The target was an HTH marR-type domain-containing protein from Betaproteobacteria.

Target sequence: MNMKKPNAPLIEHDLERAIPYLVARAGSRMGGSFSKVLRDYGLSLSEWRVCASLGHRPHQRLSELVERACVDMSALSRIVDRLIAQGLVLREKSSSDGRAVQLSLTAEGAKLTRKIVPLAKHFEVTALNCFSQVEIDFLRDLLERLYANAESLEHFTEVPVDTAAGSNR

Starting minibinder sequence: MTEEEVKLMHEYIMEVAAINMNGDATLEEVEELERRIRRLYDRTESEQIKRVLEDGLKDLKEYKEENS

Co-folded model of the target and the binder:
């Protein structure tokens, strides 16, 4: 019996160092920590992401919010409805297409969002204070590229497939 | 330490991360995920999988404490 590998007879993959796990673990810790800050304002993280996205780019359709706020589509309608019930978000008809429905912050939603933005920025600075500015810029670029490329995995199979073949860009 | 156990481990850890990154999970949803994680924990012989699942359970415990 080879005692050097008692617990890994079949898998040579170091699960604890796998990039998907590391991303999930870091996101979970940062998200959980910022949720404590948001608690005082009555918002979940997903609600905050919707508000922040609308504060940055008003007049968005639901499909745009899914992408920009990174919120699951199955949950997004309920999140938006709750924000509307709180008086923070409103639905309106598009000025360029009167049949299209789009979302924006109310005056109260904008006020709340402006109050939280400096807290969110301070939280991020604190979370990243172990990095130089060059490292932060590089990390942001790498994460953005990873996110964009991950869409190409939507139809992943056991055999290699060209996931970038113009379908998900 | 089977391929199915690794797949379930990744699924559960992604669900834990989603809970912490969204903040919308109900107590019932968190407890159901905890039950699924504990079942895999009790079944697996892999210490690596157990360590990952323990981290997930710790995250869910903290979530419940902050959202109680």
């Amino acid at each position: 019996m080879n005692m050097k590998k008692p617990n890994a007879p079949l898998i040579e993959h170091d699960l604890e160092r796998a990039i998907p796990y590391l991303v999930a673990r870091a996101g979970s810790r940062m998200g959980g920590s910022f949720s404590k800050v948001l608690r005082d304002y009555g918002l979940s993280l997903s609600e905050w992401r919707v508000c922040a996205s609308l504060g940055h780019r008003p007049h968005q359709r639901l499909s745009e919010l899914v992408e920009r706020a990174c919120v699951d589509m199955s949950a997004l309608s309920r999140i938006v409805d709750r924000l509307i019930a709180q008086g923070l978000v409103l639905r309106e008809k598009s000025s360029s297409d009167g049949r299209a429905v789009q979302l924006s912050l109310t005056a109260e939603g904008a006020k709340l969002t402006r109050k939280i933005v400096p807290l969110a920025k301070h939280f991020e600075v604190t979370a990243l204070n172990c990095f130089s500015q060059v490292e932060i810029d590089f990390l942001r670029d790498l994460l953005e590229r990873l996110y964009a490329n991950a869409e190409s995995l939507e139809h992943f199979t056991e055999v290699p497939v060209d996931t970038a073949a113009g379908s998900n860009r | 330490m089977t391929e199915e156990e690794v797949k379930l481990m990744h699924e559960y850890i992604m669900e834990v991360a989603a809970i912490n990154m969204n903040g919308d999970a109900t107590l019932e949803e968190v407890e159901e995920l905890e039950r699924r994680i504990r079942r895999l924990y009790d079944r697996t012989e892999s210490e690596q999988i157990k360590r990952v699942l323990e981290d997930g359970l710790k995250d869910l415990k903290e979530y419940k404490e902050e959202n109680s």

Every structure and outcome described here was computed, and none rests on a binding measurement.

The first candidate, G23Y/E47D, was a far poorer predicted binder than the starting design. The binder's loop residue G23 had grazed target S44, while its E47, in helix 3, had made no lasting contact. The mutant could not be placed reliably on the target. Tyrosine may have crowded a turn suited to glycine, although the two mutations were not separated.

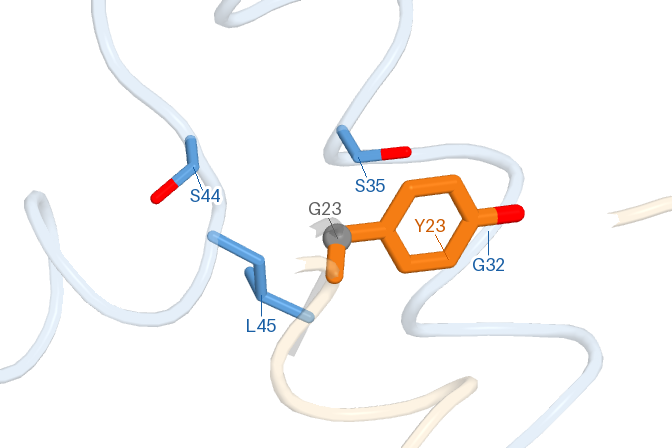
G23Y is shown near target G32, S35, S44 and L45, with the old side chain gray, the new one orange and target residues blue. Dashes in these pictures mark polar contacts in a single prediction; the text goes by what most predictions agree on, which may be fewer bonds.

E66L, in helix 3, was predicted to boost binding and gave a new parent. Glutamate had rested against target K36 and formed a salt bridge with R39. Leucine gave up that bridge, kept the backbone hydrogen bond to R39 and lay against S35, K36 and R39. Lysine and arginine have long hydrocarbon stems, and covering them was probably worth more than an exposed ion pair.

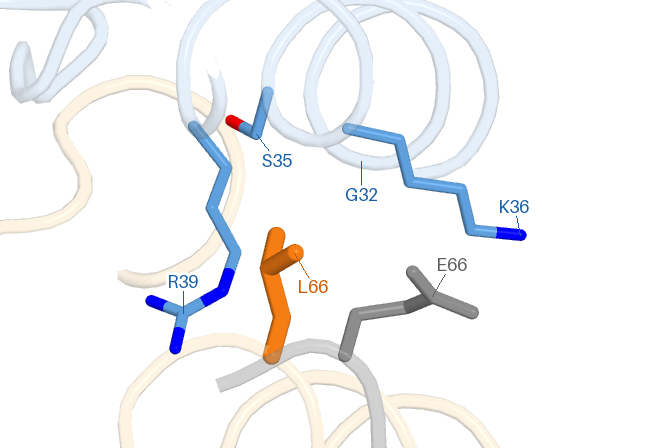
E66L is shown with target G32, S35, K36 and R39.

With N22Q/D24W, the modelled interaction became much weaker. At the end of binder helix 1, N22 had hydrogen-bonded to target S44, L45 and S46 through its backbone, and also to R49. The loop residue D24 had hydrogen-bonded to S44 and S46, touched I79 and paired with R82. No dependable bound arrangement emerged, suggesting that one or both larger side chains upset this polar network.

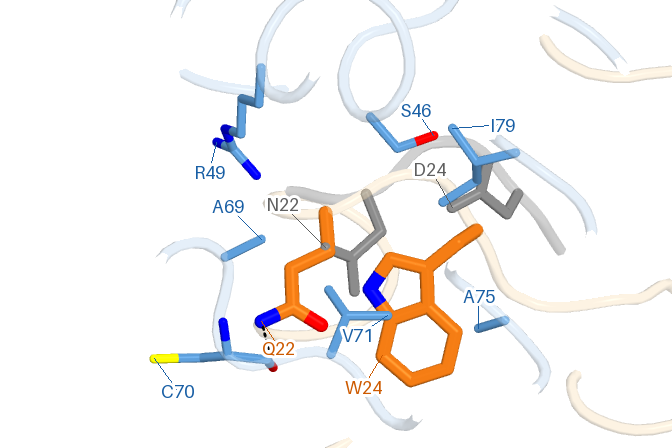
N22Q/D24W is shown near target S46, R49, V71 and I79.

D24V alone was also far inferior by the score, and its position on the target was uncertain. Valine could neither accept hydrogen bonds from target S44 and S46 nor pair with R82. Those interactions apparently outweighed any cost of holding aspartate near the negatively charged target E47.

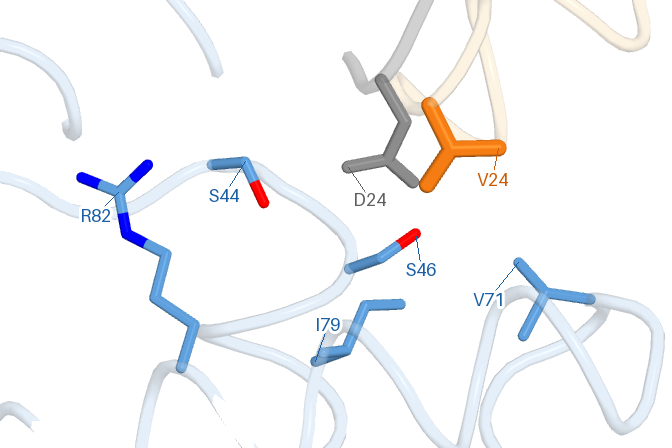
D24V is shown with target S44, S46, I79 and R82.

N22L/L33F was predicted to diminish binding greatly. Leucine resembles asparagine in size, but its side chain could not have replaced a hydrogen bond to target R49. Binder L33, in helix 2, had no regular target contact, though phenylalanine there might have disturbed the fold. Without a credible model of the complex, the cause remained open.

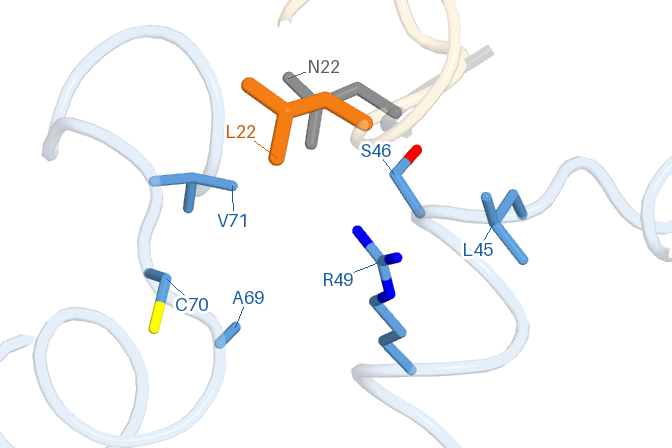
N22L is shown near target L45, S46 and R49.

V52L/L66W, both in helix 3, made a poorer predicted binder. Leucine at 52 retained valine's contact with target Y21 and added E16. Tryptophan at 66 stayed against K36 and R39 but lost S35 and the backbone hydrogen bond to R39. The bulky ring may have fitted less well, though this pair alone could not establish that.

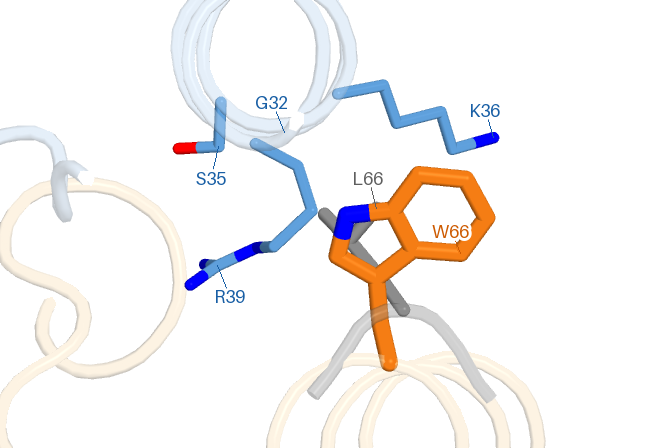
L66W is shown with target G32, S35, K36 and R39.

G23Q left the modelled interaction far weaker, with no trustworthy placement of the binder. Glycine's slight contact with target S44 seemed too little to explain this. More likely, the loop needed its small size or unusual backbone freedom, which would also account for the result with tyrosine.

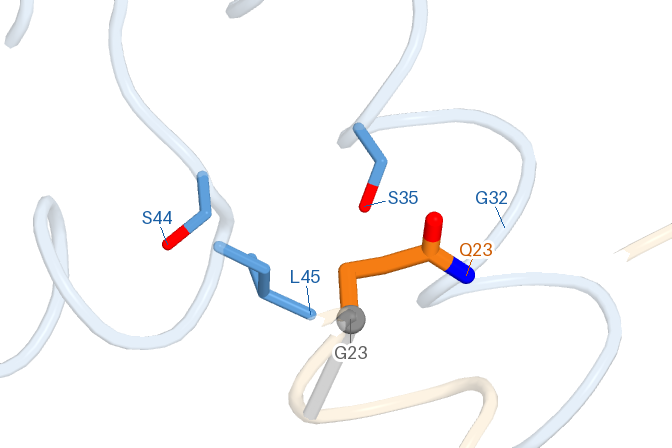
G23Q is shown near target G32, S35, S44 and L45.

M1W left predicted binding essentially unchanged and was not kept. At the binder's N-terminus, methionine had touched target L15, and tryptophan reached E12 as well. Extra contact at a presumably mobile chain end seemed to count for little.

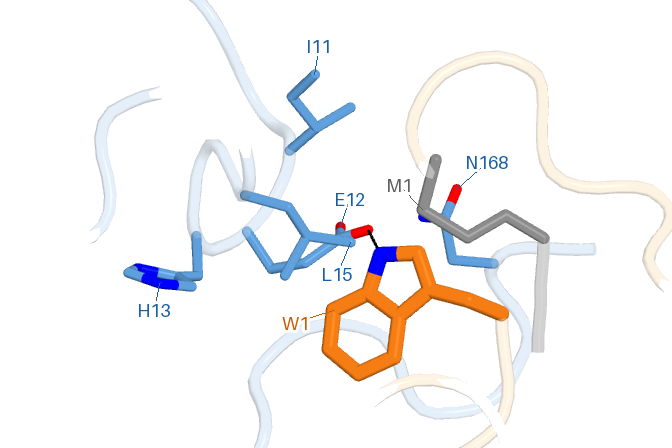
M1W is shown with target I11, E12, H13 and L15.

R51I, in helix 3, was inferior to the parent by the score. Arginine had formed a salt bridge with target E16, which isoleucine only skimmed, and binder Q48 also lost its hydrogen bond to target D14. Here, unlike at position 66, removing a charge brought no compensating packing.

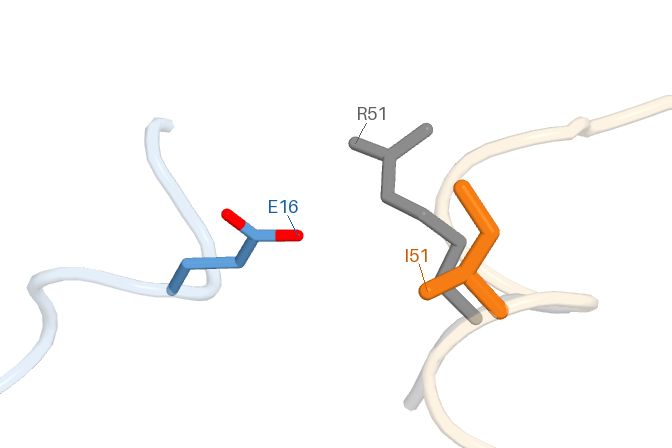
R51I is shown beside target E16.

I13W/M14F strengthened the modelled interaction, and this candidate became the parent. In helix 1, I13 had contacted target Y21, whereas tryptophan spanned Y21, A24, R25 and S28. Phenylalanine settled against P20 and A24, which methionine had only brushed. Binder N20 gained contact with target G32, while binder D24 lost its bridge to R82. The two rings plausibly covered the target helix more fully, but their separate contributions were unknown.

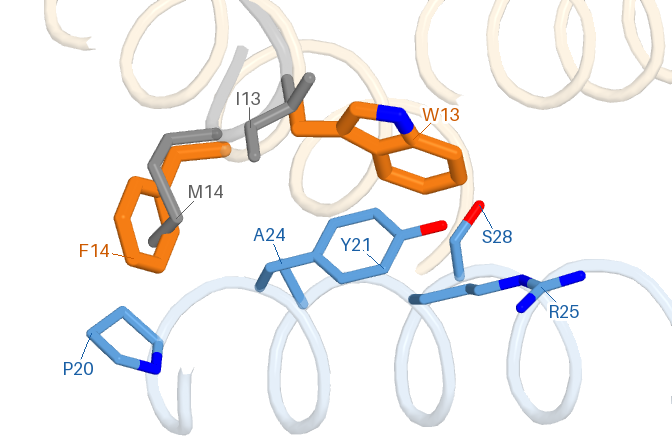
I13W/M14F is shown against target P20, Y21, A24, R25 and S28.

Predicted binding fell sharply with M9Q, also in helix 1. Methionine had lain against target L15, and the polar glutamine scarcely reached it. Binder W13, N20 and Q48 lost contacts with target S28, G32 and the L15 backbone, respectively. This hydrophobic contact may therefore have helped to seat the whole binder.

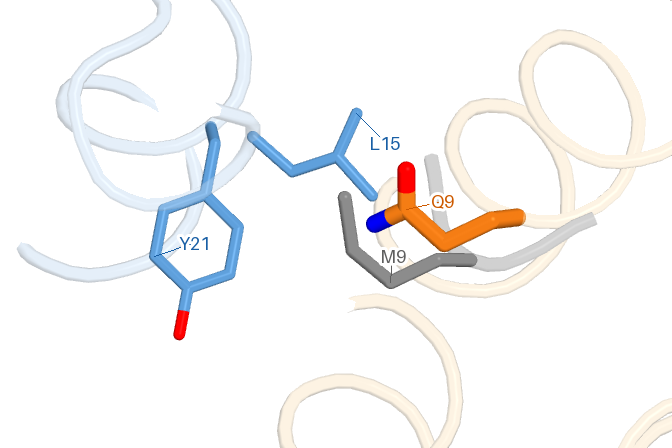
M9Q is shown with target L15 and Y21.

E3Q/D55N was a much poorer predicted binder. Early in helix 1, E3 had lightly touched target P9 and I11, and glutamine made no persistent contact. In helix 3, D55 had formed a salt bridge with target R25, whereas neutral asparagine merely grazed Y21. Binder W13 also lost contact with target A24 and S28, and N20 with G32. The missing bridge was a plausible cause, but neither mutation was tested alone.

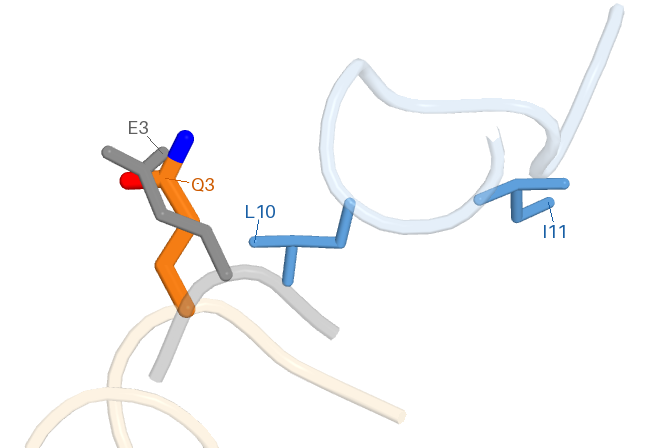
E3Q is shown near target L10 and I11.

M1L/M9Y was predicted to diminish binding severely. In this parent, M1 had shared a backbone hydrogen bond with target I11, which gave way to simple packing with leucine. Tyrosine at 9 kept target L15 and added Y21. Binder D24 regained its bridge to R82, but N20 lost target G32. These contacts did not readily explain so large a decline, although a rigid ring may have fitted less well than flexible methionine.

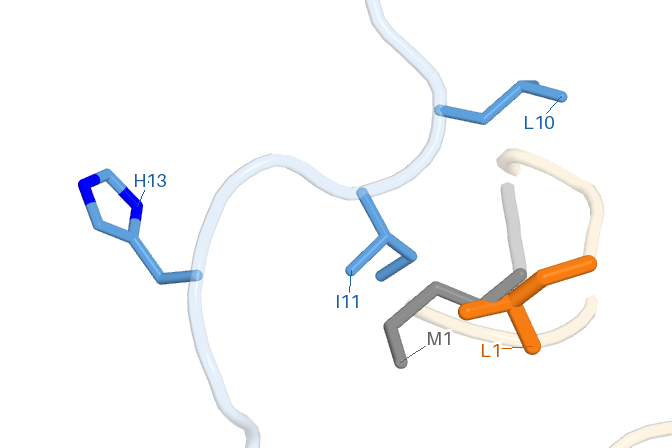
M1L is shown with target L10, I11 and H13.

V52L on its own scored about level with the parent and was not retained. Leucine added target L15 and E16 to valine's Y21 contact, and the binder's D24 bridge to R82 returned, but W13 lost target S28. This neutral result pointed to L66W as the likelier liability in the earlier pair, although the parent had since changed.

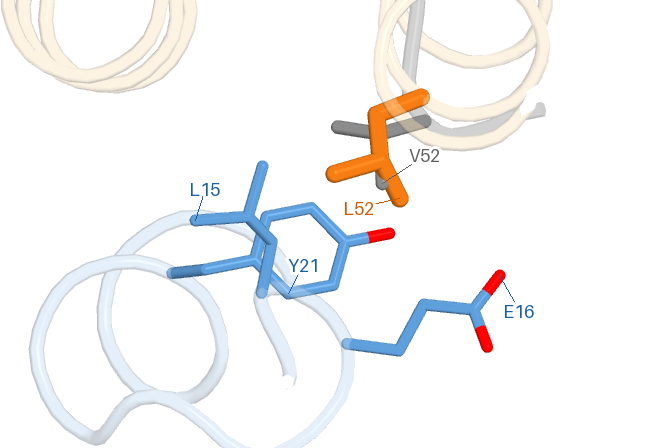
V52L is shown with target L15, E16 and Y21.

E3Y was superior by the score and was carried forward. Where glutamate had only skimmed target P9 and I11, tyrosine lay against I11, and binder D24 again paired with R82. An aromatic ring probably suited this hydrophobic residue of the target's N-terminal loop better than a carboxylate did.

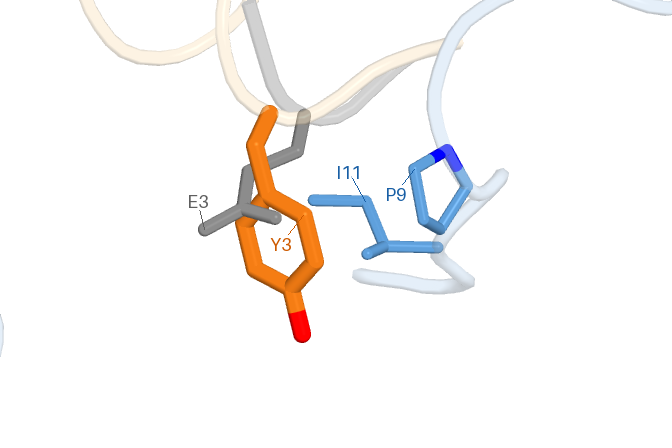
E3Y is shown with target P9 and I11.

The modelled interaction weakened greatly with K7H/V52H. In helix 1, K7 had formed a salt bridge with target E158, and histidine there made no stable contact. Histidine at 52 touched target L15, E16 and Y21 and hydrogen-bonded to E16, Y21 and R25. Binder M9 gained target Y21, but M1 lost its backbone bond to I11, and W13 lost A24 and S28. Either the missing charge or the burial of a polar ring could have outweighed the new bonds.

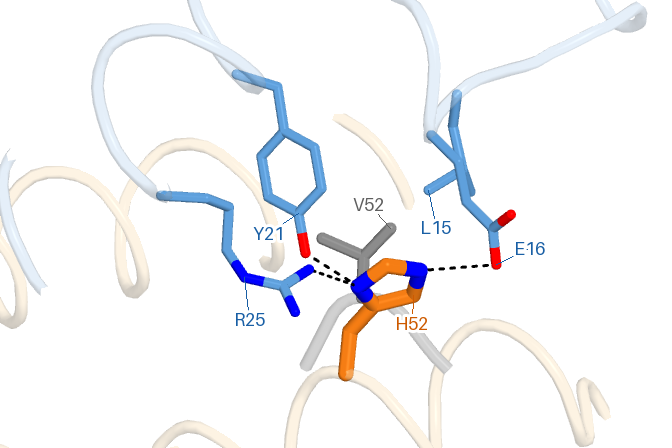
V52H is shown with target L15, E16, Y21 and R25.

The best design carried E3Y/I13W/M14F/E66L. It was a far better predicted binder than the starting design, and its interface was modelled with confidence.

Final sequence: MTYEEVKLMHEYWFEVAAINMNGDATLEEVEELERRIRRLYDRTESEQIKRVLEDGLKDLKEYKELNS

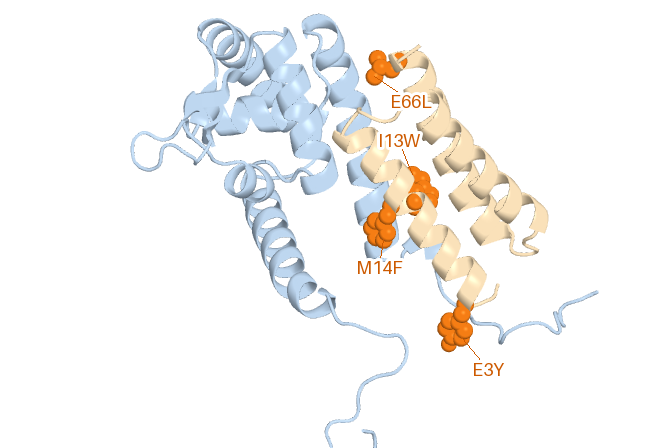
The whole final complex is shown with the target pale blue, the binder pale orange and the side chains that differ from the start as orange spheres.

Overall, the predictions favored hydrophobic coverage of the target by binder helix 1: an aromatic residue at 3 against I11, methionine at 9 against L15, and the W13/F14 pair along the helix from P20 to S28. In helix 3, they favored leucine at 66 against the stems of target K36 and R39, and accepted valine or leucine at 52 beside Y21.

They also favored keeping the binder's N22, G23 and D24, which supplied a compact polar turn against target S44 to R49, since every candidate that altered it fared far worse. A positive charge at binder position 51 suited target E16. Binder K7 and D55, opposite target E158 and R25, appeared worth preserving too, though each was changed only alongside another mutation.

The changes to avoid were added bulk or lost polarity in the turn, glutamine at 9, loss of the salt bridge at 51 and, less certainly, rings at 9, 52 and 66. Additional contacts alone did not ensure better predicted binding, and the candidates that improved it paired hydrophobic side chains with nonpolar target surface while keeping the turn's residues intact.